A loop methionine on the target, a protein tyrosine phosphatase from Chloroflexineae, lay among side chains from the first two helices of a 71-residue minibinder.

Target sequence: MQTVLFICTGNYYRSRYAELLFNVLQVPGWCADSRGLRLSMANLGPIWPPVLERLQQRGFSPPHEVRWPLALGEEELVRAALVIALDETEHRPLIQQHFPMWADRIRYWQTPDLPALPAEVAFHRIEQGVQALIDELQTR

Starting binder sequence: SELAEIKRLFQEDPEAAIRRLLKLRGVSDEEIDAYYDAYNRGDLEAAKQLPVQRVGQQLKEEEYKEFGPPI

Co-folded model of the target and the binder:
């Protein structure tokens, strides 16, 4: 079992949607996990509710229990077979600061946080990114 | 201070820290439990109706005043 690790700042919205979507698509030999670079006390729950709503809209049952955001440690980076940060502009500087050996070893997407990018657009970009990733993982 | 203690707890146990913060803001355990029950079933509309949502918005506004808009 190999892990794709998705990273965003809060582990509350973008990386959580990427993780859940990847896992419901059930790629053989792969699972996803996610972590946050800087958790926020203004995020007062385990996950942003529109993430679960979007998953339902896509025809998937949301999980019955959802975990709380988790901070990124180096052990998660070492364990993962692939690491993807959701927004290069936002996440590369934070990764450079806290995990400098990893900043050029991580794959970066371009999915800015609210309010810069509306959630509908961000969800769509994540859906496209996850599908492209799955296509990549399933090729020889 | 109590807030500083909550901030330290947040790094290890975010659920416990958030509960302490909400209770400091006057939200009852019953209201907190109802909010998280709505989360577990994906009921966005029910979650919006609970006091935890209002307190979350207040905290976001306070975070902006202290640190400015996110980059």
């Amino acid at each position: 079992m190999q892990t794709v690790l998705f990273i965003c700042t809060g582990n509350y919205y973008r990386s959580r949607y990427a993780e859940l979507l990847f896992n419901v698509l059930q790629v053989p030999g792969w699972c996803a996990d996610s972590r946050g670079l800087r958790l926020s006390m203004a995020n007062l729950g385990p996950i942003w509710p529109p993430v679960l709503e979007r998953l339902q809209q896509r025809g998937f049952s949301p999980p019955h229990e959802v975990r709380w955001p988790l901070a990124l440690g180096e052990e998660e980076l070492v364990r993962a077979a692939l690491v993807i940060a959701l927004d290069e502009t936002e996440h590369r500087p934070l990764i450079q600061q806290h995990f400098p050996m990893w900043a050029d070893r991580i794959r970066y997407w371009q999915t800015p946080d609210l309010p810069a990018l509306p959630a509908e657009v961000a969800f769509h970009r994540i859906e496209q990114g996850v599908q492209a990733l799955i296509d990549e993982l399933q090729t020889r | 201070s109590e807030l500083a203690e909550i901030k330290r707890l947040f790094q290890e146990d975010p659920e416990a820290a958030i509960r302490r913060l909400l209770k400091l803001r006057g939200v009852s355990d019953e209201e907190i439990d109802a909010y998280y029950d709505a989360y577990n079933r994906g009921d966005l509309e029910a979650a919006k109706q609970l006091p935890v949502q209002r307190v979350g918005q207040q905290l976001k506004e306070e975070e902006y005043k202290e640190f400015g808009p996110p980059i």

All structures were computed, and each effect reflects a prediction model's assessment of the interface rather than a measurement.

Besides this methionine, Met41, the starting binder covered target Leu44, Trp68 and the stretch around Pro49. Each trial introduced substitutions into the reference, the best binder up to that point.

## Trial 1: Val55Met

Val55Met left predicted binding about the same and was not kept. Methionine in the fifth helix lay against target Leu44, as valine had. Binder Lys48 gained contact with target Pro49, while binder Tyr36 lost its hydrogen bond to the target Leu44 backbone.

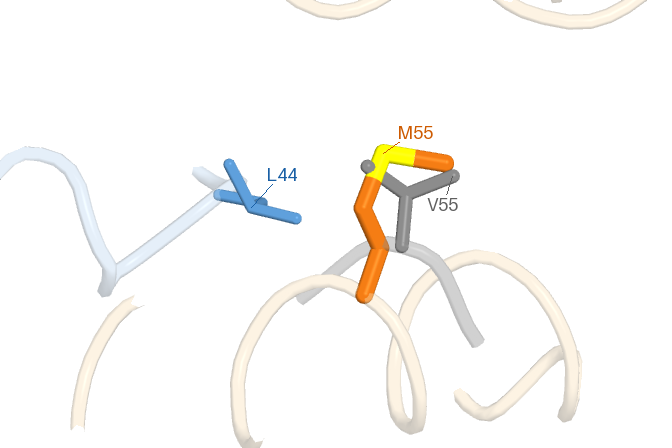
Val55Met beside target Leu44, with the old side chain gray, the new one orange and the target blue. Dashes in these pictures mark polar contacts in a single prediction; some don't hold up in repeat predictions, and the text doesn't count them.

## Trial 2: Leu44Trp

With Leu44Trp, the binder was predicted to bind more tightly and became the reference. Tryptophan in the fourth helix kept leucine's contacts with target Pro49 and Glu53 and also reached Leu52. Its broad ring probably covered this patch more fully, and aromatic faces generally pack well against proline.

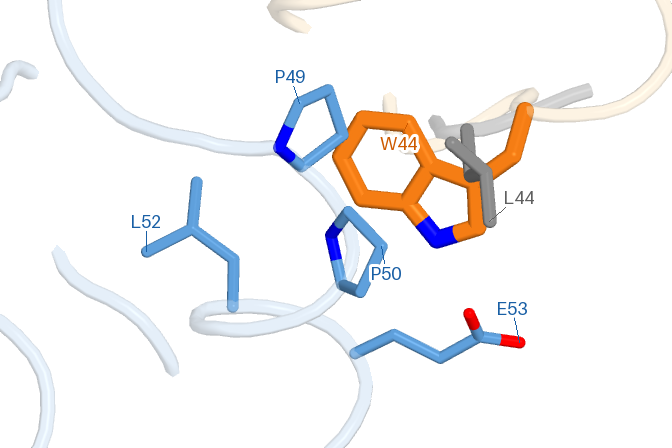
Binder Leu44Trp with target Pro49, Pro50, Leu52 and Glu53.

## Trial 3: Phe67Tyr/Ile71Leu

Phe67Tyr/Ile71Leu made little difference to predicted binding, and the reference stood. Binder position 67 lost a marginal contact with target Arg38, while either terminal residue only grazed target Glu90. Neither position appeared to contribute much in this pose.

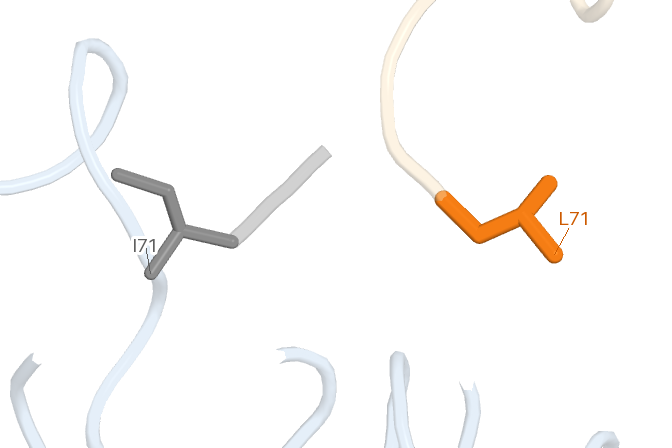
Ile71Leu, with the old binder overlaid on the new pose and no target residue near enough to draw.

## Trial 4: Ile6Tyr/Glu15Leu

The Ile6Tyr/Glu15Leu variant was predicted to bind more weakly and was dropped. Binder Tyr6 met target Met41 more fully than isoleucine had, but binder Ile18 lost that contact, and Leu15 kept little of glutamate's packing against target Trp68. Either substitution could have been responsible.

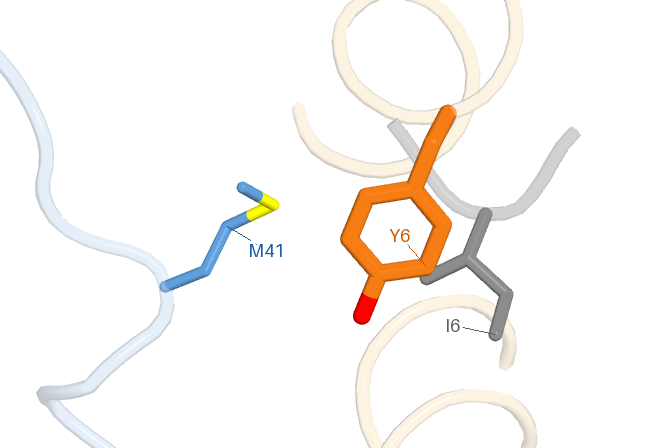
Ile6Tyr beside target Met41.

## Trial 5: Leu22Ile/Tyr39Phe

Leu22Ile/Tyr39Phe gave tighter predicted binding, and both substitutions were carried forward. Binder Ile22 firmed up a marginal contact with target Leu44. Lacking a hydroxyl, binder Phe39 lost the hydrogen bond to the target Ile47 backbone, but kept the ring's packing and reached target Leu52. Binder Trp44 also gained a hydrogen bond to target Glu53. Added contacts may have outweighed the loss, although neither substitution was isolated here.

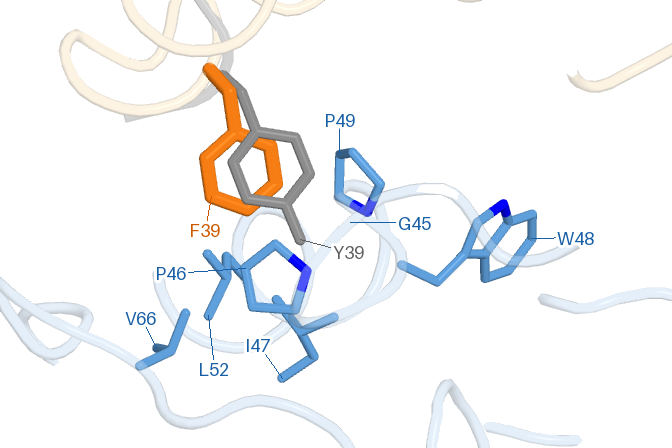
Tyr39Phe with target residues including Pro46, Ile47, Pro49 and Leu52.

## Trial 6: Trp44Asn

Trp44Asn was predicted to make binding far weaker, so tryptophan stayed. It had rested against target Pro49 and Glu53 and hydrogen-bonded to the latter, whereas the variant could not be placed reliably. A small polar amide presumably could not replace the ring's surface.

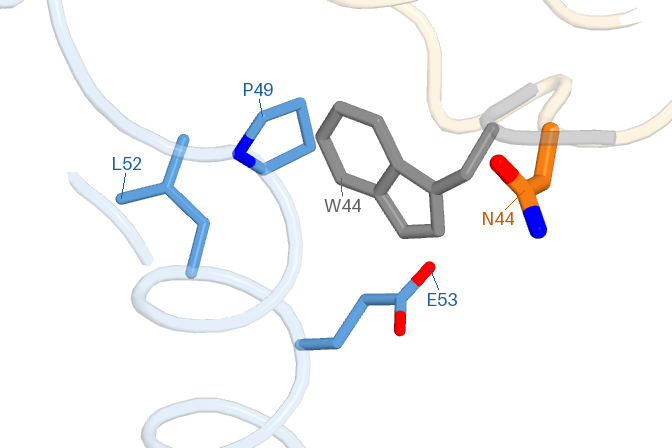
Trp44Asn overlaid on the earlier pose, with target Pro49, Leu52 and Glu53.

## Trial 7: Leu59Ile/Glu63Phe

Predicted binding weakened with Leu59Ile/Glu63Phe, and the pair was discarded. Binder Ile59 still touched target Leu44 but no longer Ala42, while binder Phe63 could not form glutamate's hydrogen bond to target Ser40. New contacts from binder Ile71 to target Tyr12 and Tyr13 apparently did not compensate.

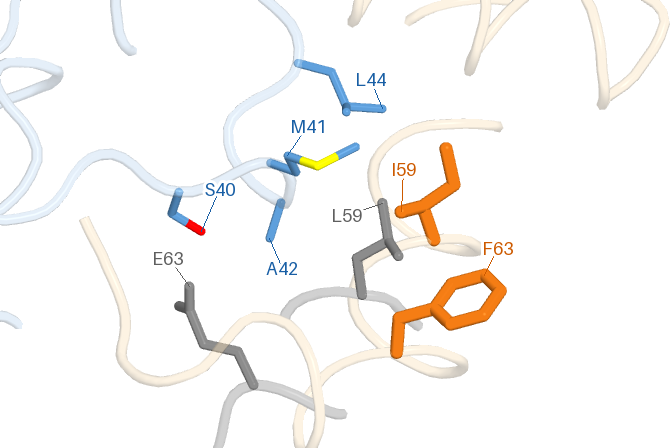
Leu59Ile/Glu63Phe with target Ser40, Met41, Ala42 and Leu44.

## Trial 8: Phe10Tyr/Val52Ala

The binder carrying Phe10Tyr/Val52Ala was predicted to bind more tightly and replaced the reference. Its Tyr10 retained target Leu39 and Met41 but lost Ser40, and its smaller Ala52 largely withdrew from target Leu44. Binder Tyr35 now met that leucine, suggesting repacking, but the mixed gains and losses did not clearly explain the result.

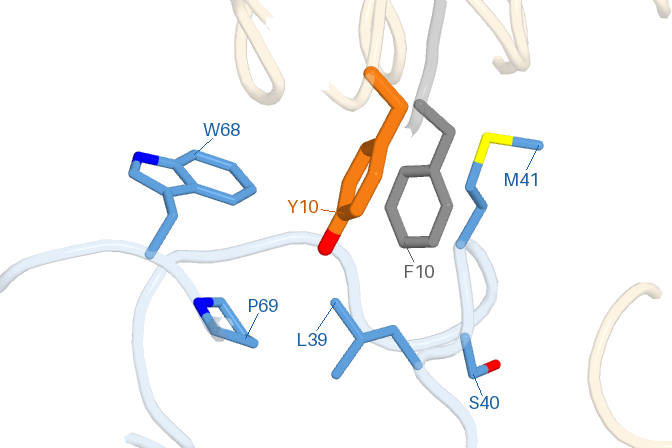
Phe10Tyr with target Leu39, Ser40, Met41, Trp68 and Pro69.

## Trial 9: Phe39Tyr

Phe39Tyr tightened predicted binding and was retained. The ring still lay against target Gly45, Pro46 and Pro49, and the restored hydrogen bond to the target Ile47 backbone was the likely benefit. This suggested that trial 5 had improved despite losing the hydroxyl.

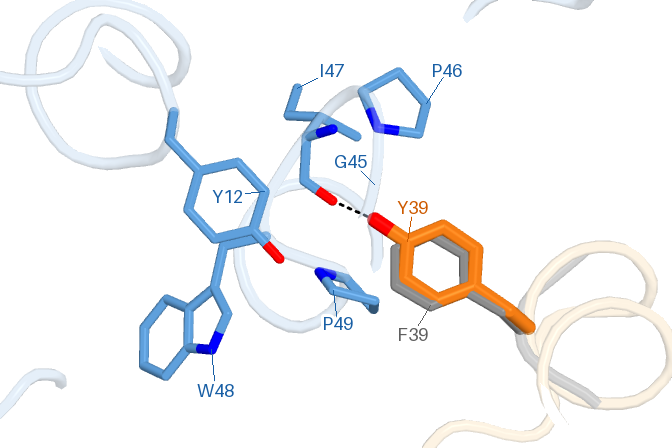
Phe39Tyr with target Tyr12 and Gly45 through Pro49.

## Trial 10: Lys60Ile

With Lys60Ile, the binder was predicted to bind far more weakly, and lysine was kept. Lysine had packed against target Ala42 and hydrogen-bonded to target Asn43; the variant had no dependable pose. Branched, nonpolar isoleucine probably lacked both the reach and the polar tip suited to this site.

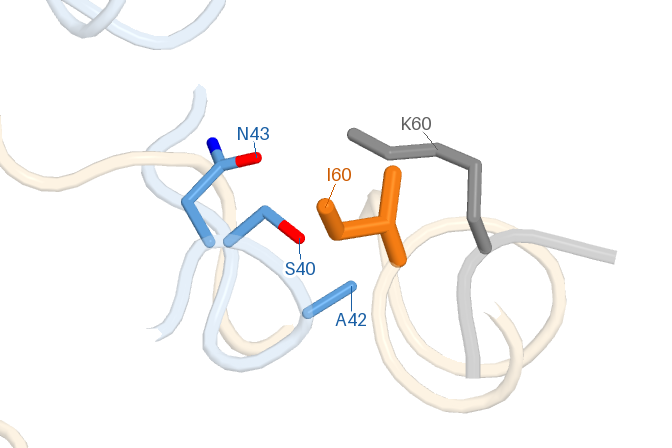
Lys60Ile overlaid on the earlier pose, with target Ser40, Ala42 and Asn43.

## Trial 11: Ile71Ser

Predicted binding was essentially unchanged by Ile71Ser, which was not adopted. The terminal residue exchanged packing against target Thr89 for a glancing contact with target Asp113, suggesting that the tail mattered little. Binder Lys60 also lost its hydrogen bond to target Asn43, so that bond alone seemed unlikely to explain trial 10.

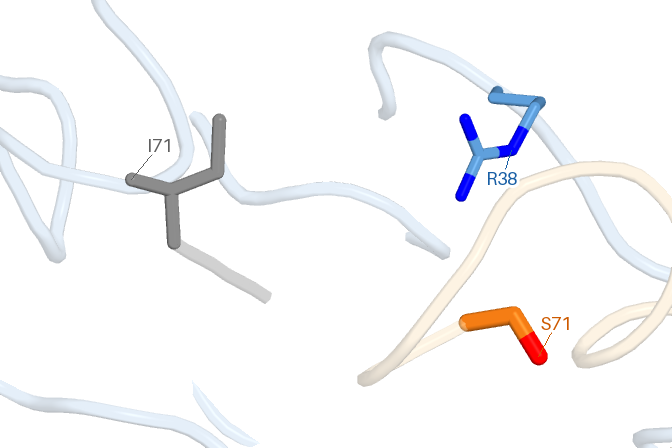
Ile71Ser with target Arg38, the old binder overlaid on the new pose.

## Trial 12: Glu15Lys

The Glu15Lys variant was predicted to bind about as tightly as the reference, which remained in place. Both side chains leaned on target Trp68. Tolerance of the charge reversal suggested a contact made through their carbon atoms.

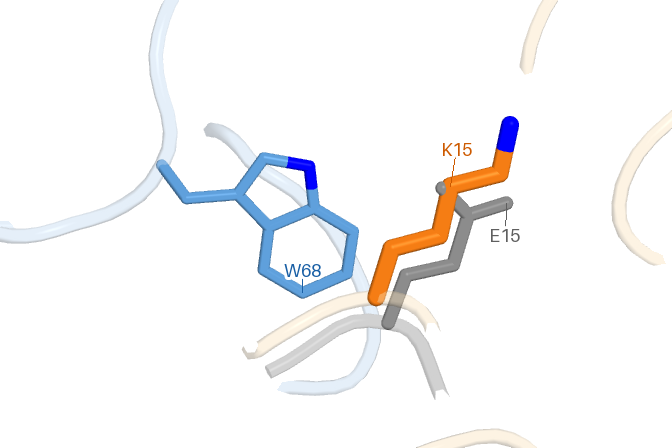
Glu15Lys beside target Trp68.

## Trial 13: Glu63Asp/Lys65Glu

Glu63Asp/Lys65Glu gave much weaker predicted binding and was rejected. Binder position 63 lost its hydrogen bond to target Ser40, and the pose moved, shedding contacts with target Met41 and Leu44. Aspartate may have been too short. Binder position 65 made no stable contact in either form, but an effect of its reversed charge could not be excluded.

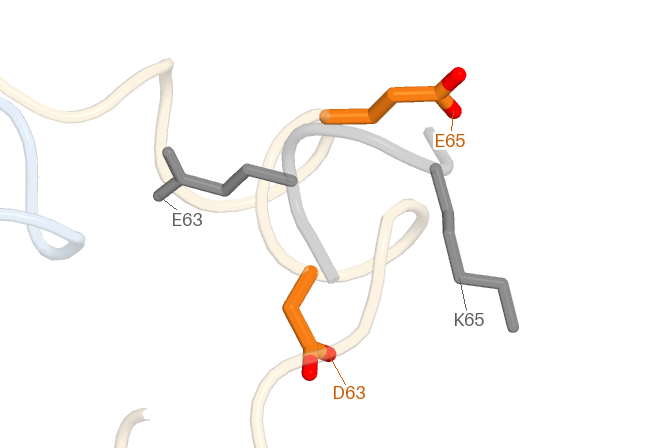
Glu63Asp/Lys65Glu, with the old binder overlaid on the new pose and no target residue near enough to draw.

## Trial 14: Tyr36Val

After Tyr36Val, the binder was predicted to bind far more weakly, so tyrosine remained. Valine could not reproduce the hydrogen bond to the target Leu44 backbone and only brushed target Trp68. The binder shifted and its Tyr39 lost the bond to target Ile47, suggesting that Tyr36 had helped to seat the third helix.

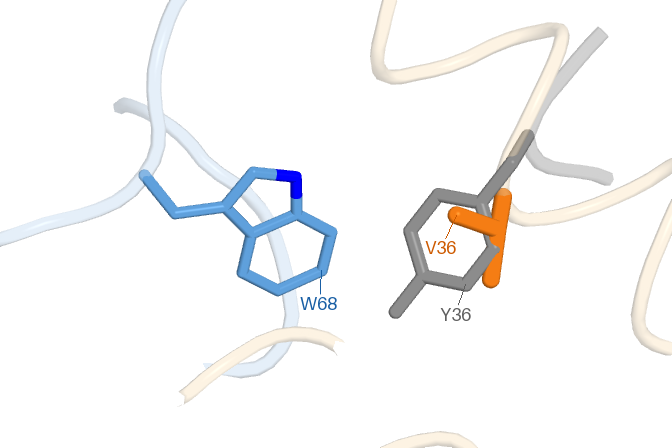
Tyr36Val with target Trp68, the old binder overlaid on the new pose.

## Trial 15: Glu15Ala/Ile18Leu

Glu15Ala/Ile18Leu was predicted to tighten binding, and this variant became the reference. Binder Ala15 still met target Trp68, and binder Leu18 kept isoleucine's partners, target Met41, Leu44 and Trp68. Elsewhere, contacts with target Leu39 and Pro46 were lost. The contacts therefore did not explain the gain, and neither substitution could be credited alone.

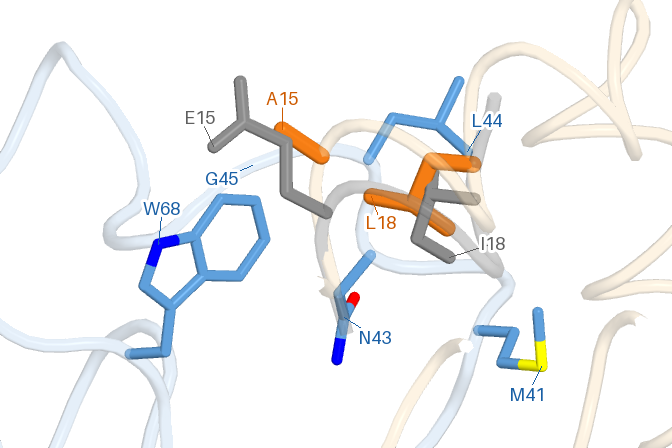
Glu15Ala/Ile18Leu with target residues including Met41, Leu44 and Trp68.

## Trial 16: Trp44Met/Gly56Leu

Predicted binding fell sharply with Trp44Met/Gly56Leu, and neither substitution was kept. Binder Trp44 had spanned target Trp48, Pro49 and Pro50, whereas methionine reached only Pro49. Binder Leu56 pressed against target Leu44, displacing or replacing contacts from binder Ile22 and Tyr35 in an altered pose. Lost ring surface, crowding at the former glycine, or both could have contributed.

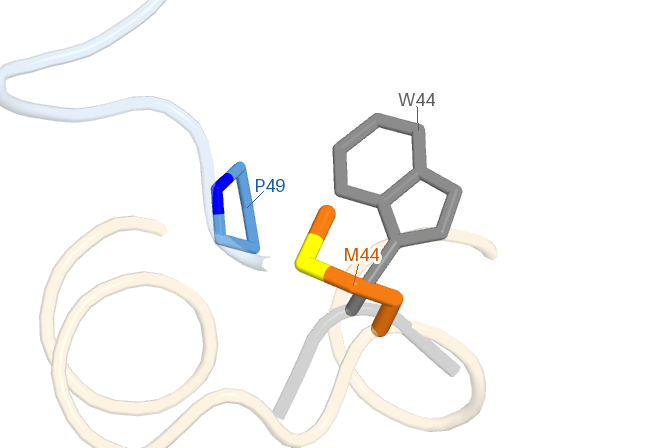
Trp44Met with target Pro49, the old binder overlaid on the new pose.

## Trial 17: Glu45Asp/Glu63Phe

The Glu45Asp/Glu63Phe variant was predicted to bind much more weakly and was set aside. No reliable pose emerged. Binder Glu45 had lacked a consistent partner, while Glu63 had hydrogen-bonded to target Ser40, making its replacement the likelier, though unproven, cause.

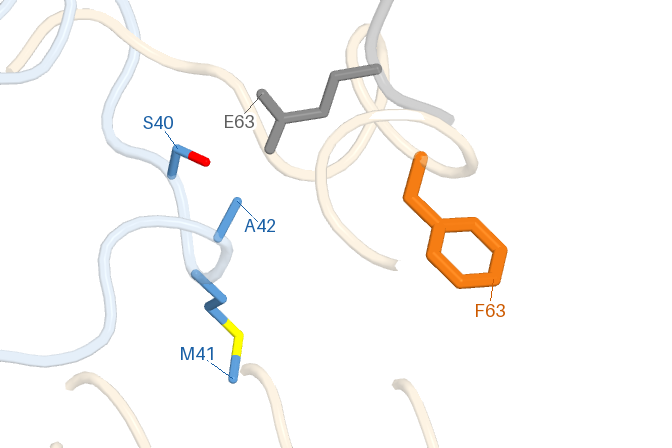
Glu63Phe overlaid on the earlier pose, with target Ser40, Met41 and Ala42.

## Trial 18: Phe67Tyr

Alone, Phe67Tyr had no appreciable effect on predicted binding and was not carried forward. Either ring rested against target Arg38, and the hydroxyl added no evident interaction.

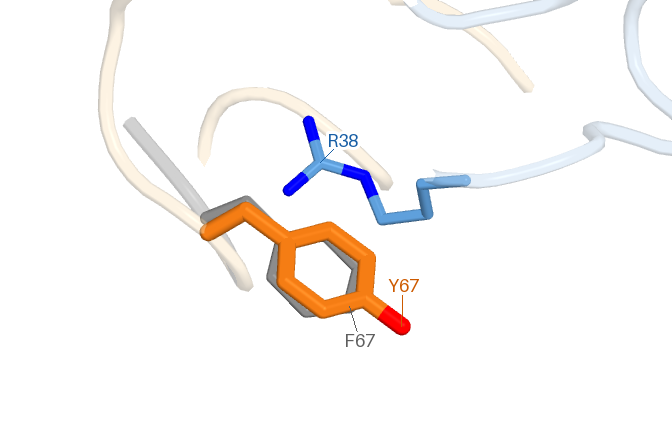
Phe67Tyr beside target Arg38.

## Trial 19: Ile6Trp/Leu21Phe

With Ile6Trp/Leu21Phe, the binder was predicted to bind far more weakly, leaving the reference unchanged. Binder Trp6 gained packing against target Ser40 and Met41, but Phe21 lost leucine's contact with that methionine. The bulkier rings may have fitted poorly around it, although the contacts did not account for so large an effect.

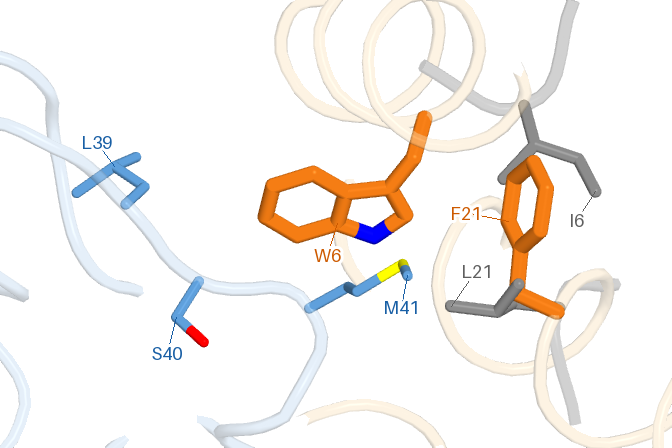
Ile6Trp/Leu21Phe with target Leu39, Ser40 and Met41, the old binder overlaid on the new pose.

## Final design and target preferences

The best design came from trial 15 and carried Phe10Tyr/Glu15Ala/Ile18Leu/Leu22Ile/Leu44Trp/Val52Ala. It was predicted to bind far more tightly than the starting binder, with a confidently modelled interface.

Final binder sequence: SELAEIKRLYQEDPAAALRRLIKLRGVSDEEIDAYYDAYNRGDWEAAKQLPAQRVGQQLKEEEYKEFGPPI

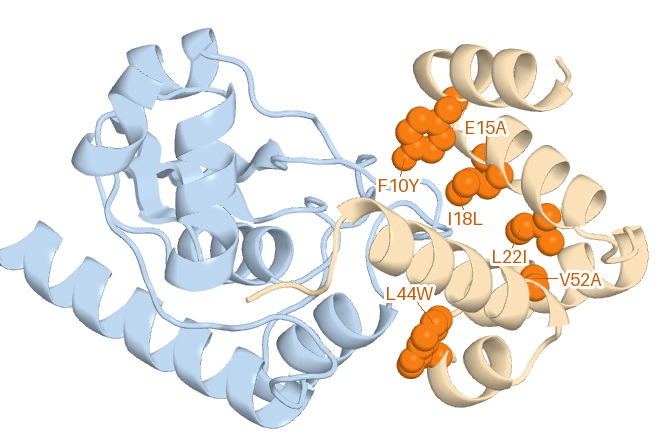
The final complex, with the target pale blue, the binder pale orange and side chains differing from the start as orange spheres.

The predictions favored hydrophobic cover for target Met41, Leu44 and Trp68, supplied by binder Tyr10, Pro14, Leu18, Leu21, Ile22 and Tyr35, and a tryptophan at binder position 44 over target Pro49. They also favored polar groups able to reach the target loop: tyrosines at binder positions 36 and 39 for its backbone, lysine at 60 beside target Ala42 and Asn43, and glutamate at 63 for target Ser40, although that glutamate was only ever replaced in paired substitutions.

Binder positions 15, 55, 67 and 71 tolerated the single substitutions tried. The predictions argued against shrinking binder Trp44 or stripping the polar groups that met the loop and, less certainly, against aromatic bulk at binder positions 6 and 21 or a large side chain at 56.